# An antibody against a DUF1289 domain

A glutamate sits in a loop of the target, a DUF1289 domain-containing protein from a Rhodospirillaceae bacterium. In the starting antibody Fv, an arginine, a serine and a tyrosine of the light chain all meet it, while the heavy chain reaches across the same loop to a neighbouring helix.

Target sequence: MTTSSEINGALRRVVSPCAGVCVLHTESKLCLGCYRTIAEISHWQNMSATEQHRVMAKIAVRRAEDRCE

Starting heavy and light chains: VH: QVQLVQSGGEVKKPGASVKVSCKASGYTFDESLISWVRQAPGQGLEWMGWIIPVLGTTKYAQKVQGRVSMTIDTHTSTANMELRSLRSDDTAVYYCAKSPDGDDDDDPDSKKWVWGQGTTVTVSS VL: DVVMTQSPLSLPVTLGQPASISCRSSQSLRFRRGDNYLSWFQQRPGQSPRRLIYKASNRASGVPDRFSGSGSGTDFTLKISRVEAEDVGVYYCMQSLLSTYTFGGGTKVEIK

Every structure here is computed, and every verdict on binding comes from a prediction rather than a measurement. Numbering runs sequentially along each chain. Each candidate is built from, and compared with, the best design so far, called the template.

## The light-chain loops

What does light Ser99Asp do? This CDR-L3 serine hydrogen-bonds to the backbone of target Leu24. Predicted binding is essentially unchanged, and the template stays. The aspartate rests against target Val23 and Leu24 and bonds to Leu24 backbone to backbone, so the serine hydroxyl seems dispensable.

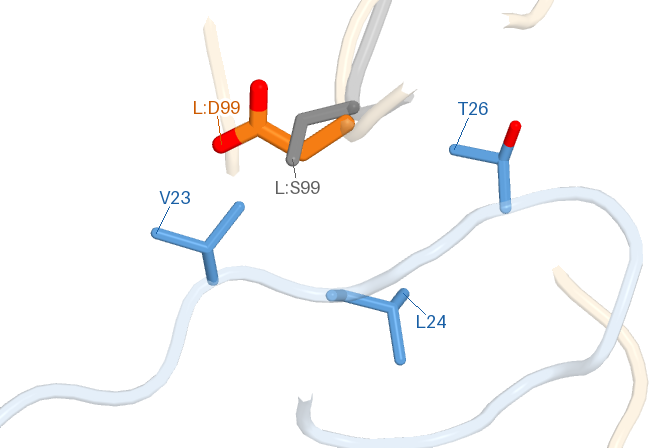
Light Ser99Asp near target Val23, Leu24 and Thr26, with the old side chain gray, the new one orange and target residues blue. Each close-up shows one of several predicted models, with close polar atoms joined by dashes; the description keeps to bonds found in a majority of the models.

How does light Arg33His fare? The CDR-L1 arginine forms a salt bridge with target Glu65. The candidate is a poorer predicted binder and is set aside. It has no reliable modelled placement, but a shorter, mostly neutral histidine probably suits this acidic helix less well.

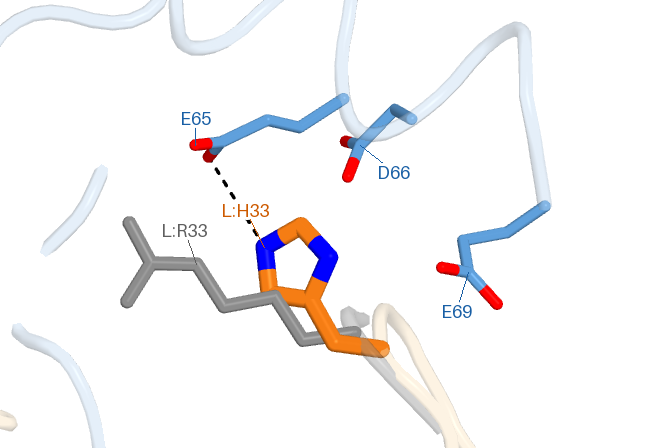
Light Arg33His beside target Glu65, Asp66 and Glu69.

## Around the heavy-chain loops

What follows from heavy Gly102Pro? This CDR-H3 glycine only grazes target Glu27, Ser28 and Lys29. The modelled interface deteriorates, so glycine stays. Proline lies against Ser28 and Lys29, and heavy Leu55 gains contact with target Ser42. These additions do not explain the result, though proline may restrict the loop unfavorably.

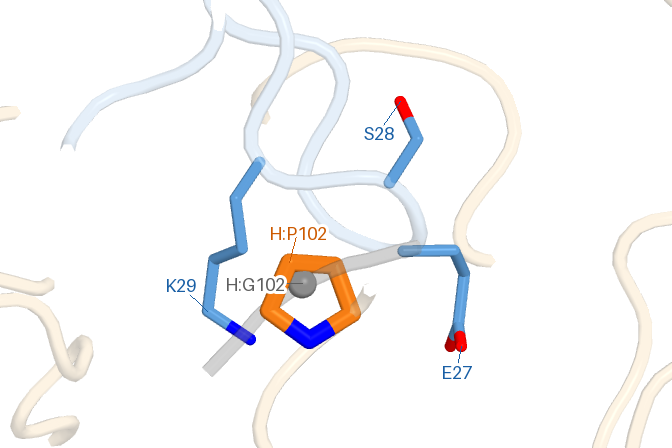
Heavy Gly102Pro with target Glu27, Ser28 and Lys29.

What happens when heavy Trp50Ser, heavy Gly102Tyr and light Tyr37His come together? The tryptophan covers target Leu24 and Thr26, the glycine skims the same loop, and light Tyr37 lies against target His25 and Glu27. Predicted binding is much weaker, and the candidate is dropped. No dependable pose emerges. Shrinking two aromatic contacts is a plausible cause, but no single substitution can be blamed.

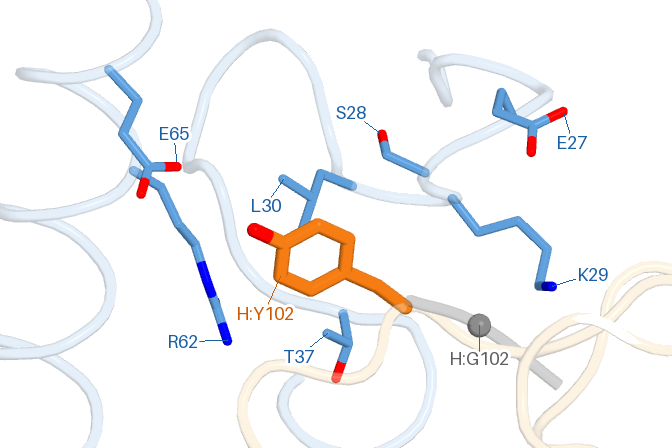
Heavy Gly102Tyr with target Glu27 through Leu30, Thr37, Arg62 and Glu65.

And if heavy Gly102Tyr is joined by heavy Leu33Val and light Leu98Gly? Heavy Leu33, in CDR-H1, touches target Leu24, Thr26 and Lys29, while light Leu98, in CDR-L3, hydrogen-bonds to Thr26 through its backbone. Predicted binding is improved, and all three substitutions enter the template.

The tyrosine reaches target Leu30, Thr37 and Arg62, the valine touches only Lys29, and the glycine keeps the backbone bonds. Light Ser96 adds backbone bonds to target His25 and Thr26, although heavy Trp50 loses Thr26. Broader coverage and a closer fit to the loop may both help, but this candidate cannot separate them.

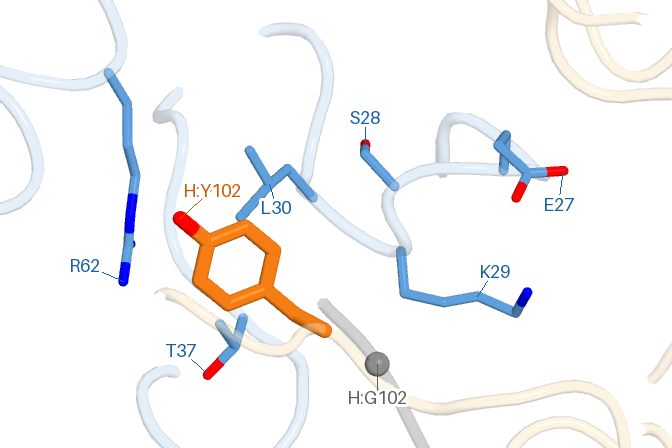
Heavy Gly102Tyr with target Glu27 through Leu30, Thr37 and Arg62.

What is the effect of heavy Tyr102Asp? The tyrosine spans target Leu30, Thr37 and Arg62. The substitution is predicted to impair binding and is not kept. Aspartate finds no lasting contact, and light Ser96 and Tyr101 each lose a hydrogen bond to target Thr26. A large ring apparently covers this patch in a way that a short acid cannot, even with an arginine there.

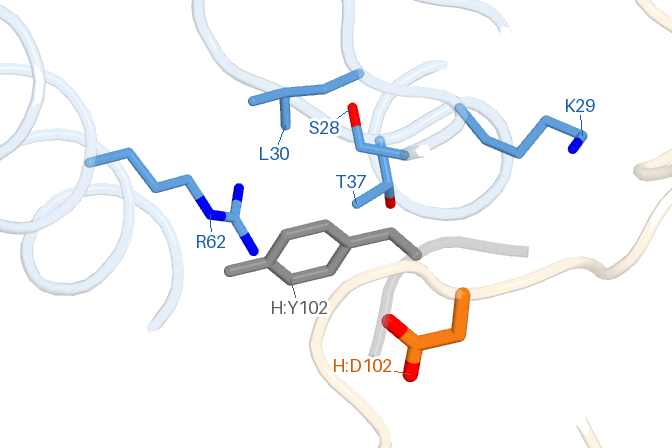
Heavy Tyr102Asp with target Ser28, Lys29, Leu30, Thr37 and Arg62.

How does a charge reversal, heavy Asp30Arg, turn out? This CDR-H1 aspartate has no persistent contact with the target. The candidate is a better predicted binder and becomes the template. Arginine makes no persistent contact either, and light Tyr101 loses a hydrogen bond to target Lys29. The contacts leave the gain unexplained.

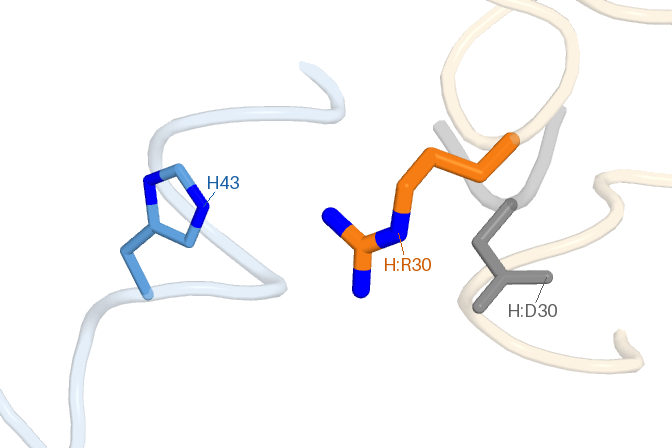
Heavy Asp30Arg near target His43.

What comes of combining heavy Ser99Leu, heavy Tyr102Asn and light Phe31Leu? The serine hydrogen-bonds to target Lys29, the tyrosine covers target Leu30, Thr37 and Arg62, and the phenylalanine rests on target His25 and Leu32. Predicted binding is sharply reduced, so the template stands. The antibody cannot be placed with confidence. Removing a hydroxyl and two rings probably costs too much, though their shares are unknown.

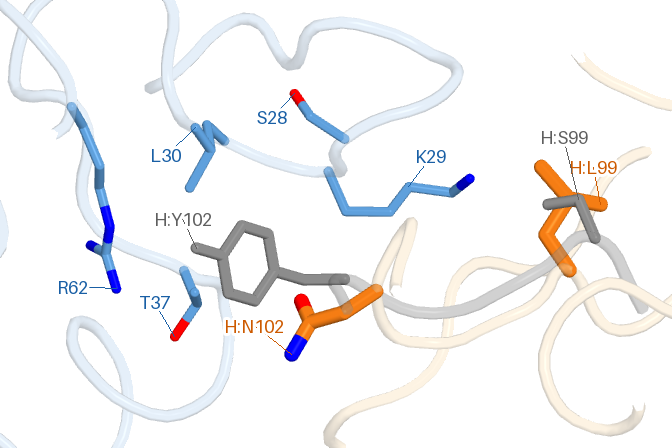
Heavy Tyr102Asn and Ser99Leu with target Ser28, Lys29, Leu30, Thr37 and Arg62.

## CDR-L1 and other neighbours of the target loop

What does the model make of light Ser39Tyr? This serine just brushes target Glu27. The modelled interface deteriorates severely, and the serine is retained. Without a trustworthy pose the cause is uncertain, but a bulky ring may crowd the space where Glu27 meets light Tyr37, Arg51 and Ser96.

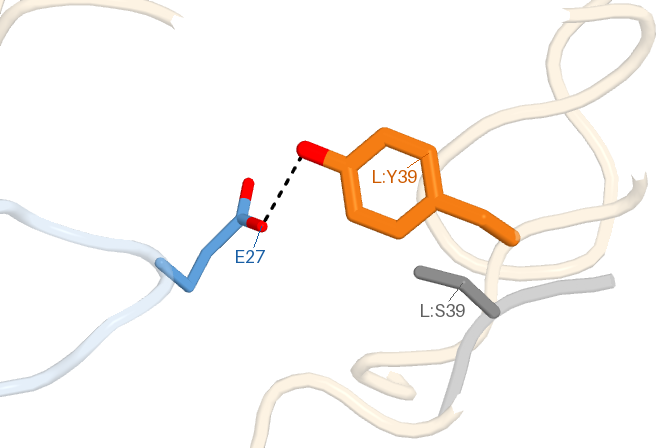
Light Ser39Tyr beside target Glu27.

How do heavy Glu31Asp, heavy Val33Leu and light Ser96Leu behave together? The glutamate touches target Ala39 and hydrogen-bonds to target His43, and the valine contacts target Lys29. The serine bonds to target Glu27 and, through its backbone, to His25 and Thr26. This is a far poorer predicted binder, and none of the three is kept. Its pose is unresolved. Aspartate might fall short of His43, or leucine might crowd Glu27, but the effects cannot be separated.

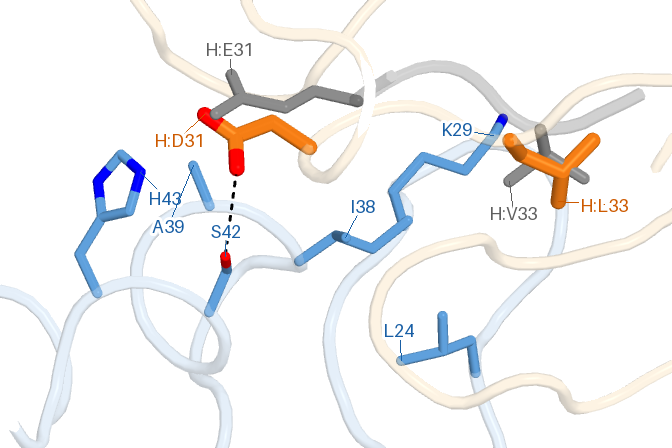
Heavy Glu31Asp and Val33Leu with target Leu24, Lys29, Ile38, Ala39, Ser42 and His43.

Does light Asp35Tyr make a difference? The CDR-L1 aspartate holds no steady contact with the target. Predicted binding is stronger, and the tyrosine joins the template. It makes no steady contact itself, but light Arg32 now settles against target Leu32. The effect may be indirect, through the shape of CDR-L1 or the removal of a negative charge from a loop facing acidic target residues.

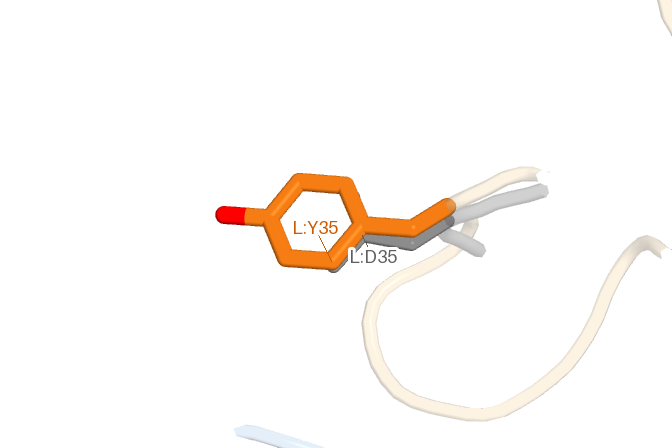
Light Asp35Tyr, with no target residue close enough to be drawn.

## CDR-L3 and the target loop

What happens with light Gly98Ser? The glycine hydrogen-bonds to target Thr26 through its backbone. Predicted binding is greatly reduced, so glycine remains. Serine keeps those bonds, and heavy Glu31 and Tyr102 gain contacts with target Ser42 and Arg62, respectively. However, light Arg32 loses its bond to the backbone of target Leu32, light Ser96 stops packing against target Glu27, and heavy Leu55 leaves Ser42. These scattered changes suggest a shift in how the antibody sits.

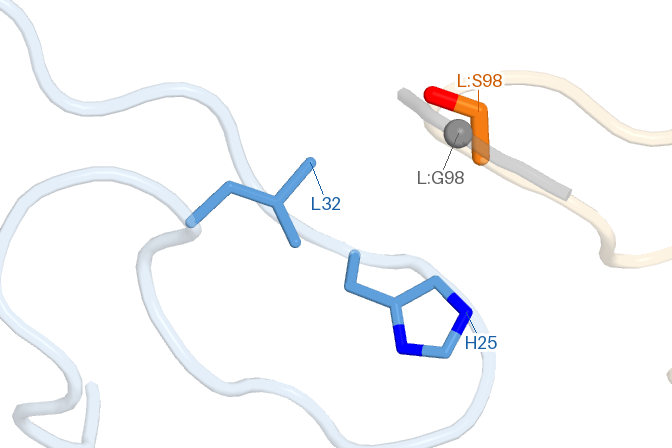
Light Gly98Ser near target His25 and Leu32.

Where does light Ser96Ala lead? The serine packs against and bonds to target Glu27, with backbone bonds to target His25 and Thr26. Predicted binding is about the same, and the template is left as it is. Alanine only skims these three residues, so the serine's bonds appear less important than they look, perhaps because other residues also hold Glu27.

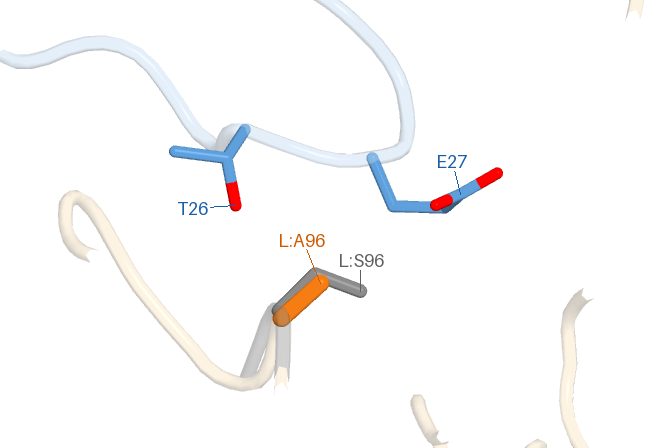
Light Ser96Ala beside target Thr26 and Glu27.

What about light Gly98Leu, which restores the starting residue? The glycine's contacts are its backbone bonds to target Thr26. The candidate is a poorer predicted binder and is not carried forward. Those bonds survive, and heavy Trp50 regains Thr26, but light Arg32 loses target Leu32 and heavy Leu55 loses target Ser42. This reversal isolates a benefit of glycine. Since the smaller serine costs more than leucine, bulk alone is not the explanation, and glycine's backbone freedom may be what counts.

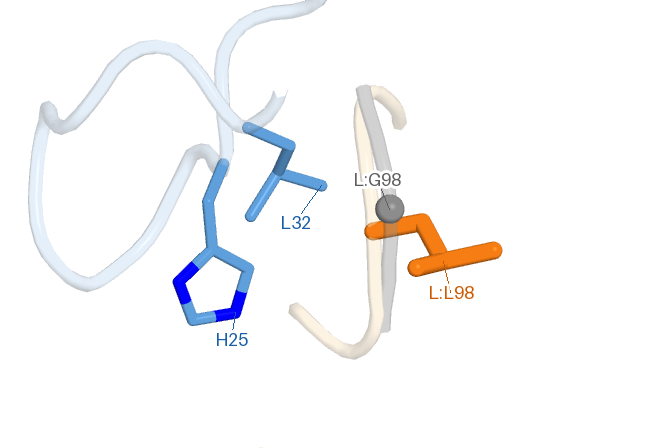
Light Gly98Leu near target His25 and Leu32.

What does light Tyr101Glu bring? The tyrosine leans on target Thr26 and hydrogen-bonds to its backbone. The modelled interface is rated much as before, and the tyrosine stays. Glutamate also touches and bonds to Thr26, while light Ser96 and Gly98 each lose a bond to it. An aromatic ring seems optional here.

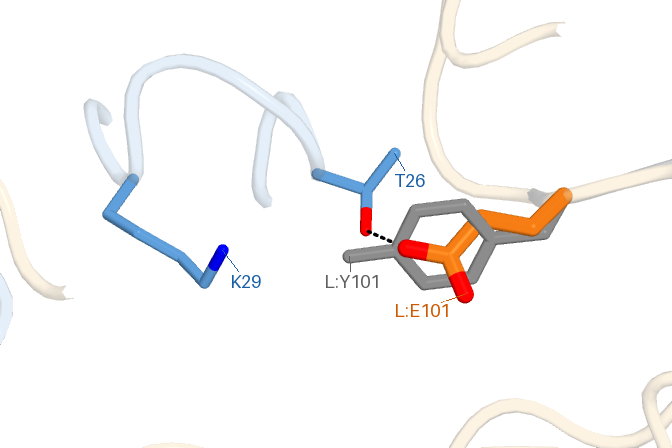
Light Tyr101Glu with target Thr26 and Lys29.

## The whole interface

The best design carries heavy Asp30Arg, Leu33Val and Gly102Tyr with light Asp35Tyr and Leu98Gly. Its predicted binding is far stronger than the starting design's, although the modelled interface is only moderately confident.

Final heavy and light chains: VH: QVQLVQSGGEVKKPGASVKVSCKASGYTFRESVISWVRQAPGQGLEWMGWIIPVLGTTKYAQKVQGRVSMTIDTHTSTANMELRSLRSDDTAVYYCAKSPDYDDDDDPDSKKWVWGQGTTVTVSS VL: DVVMTQSPLSLPVTLGQPASISCRSSQSLRFRRGYNYLSWFQQRPGQSPRRLIYKASNRASGVPDRFSGSGSGTDFTLKISRVEAEDVGVYYCMQSLGSTYTFGGGTKVEIK

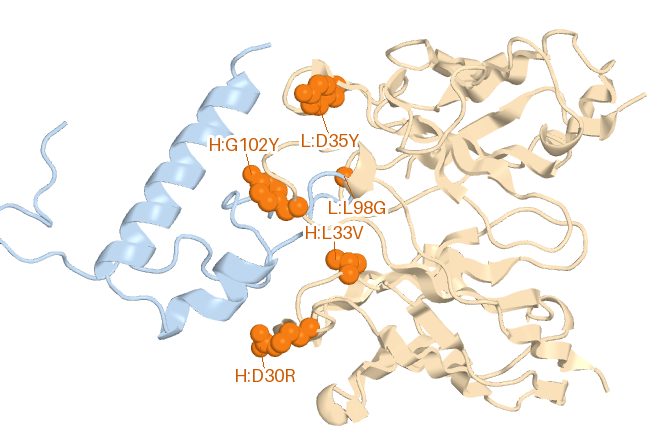
The final complex, with the target pale blue, the binder pale orange and the side chains that differ from the start as orange spheres.

The predictions favor a binder that grips the target loop from Leu24 to Leu30. Light positions 96 to 98 supply backbone bonds to target His25 and Thr26, with glycine preferred at 98. Light Tyr37 and Arg51 hold target Glu27, with small residues favored nearby at light 39 and 96. Heavy Ser99 and Pro100 bond to target Lys29, and tyrosine at heavy 102 covers target Leu30 and Thr37.

On one flank, light Arg30, Arg32 and Arg33 offer long, positive side chains to target Glu69, Asp66 and Glu65. On the other, heavy Trp50, Ile52, Val54 and Leu55 give hydrophobic cover to target Leu24, Ile38, Ile41 and Ser42. Several of these contacts are never varied alone, including those of heavy Trp50 and light Phe31 and Tyr37, so keeping them is a precaution. Away from direct contact, arginine at heavy 30 and tyrosine at light 35 are preferred to aspartate.

The predictions tolerate aspartate at light 99, alanine at light 96 and glutamate at light 101. They disfavor proline or aspartate at heavy 102, histidine at light 33, a bulky ring at light 39, and serine or leucine at light 98.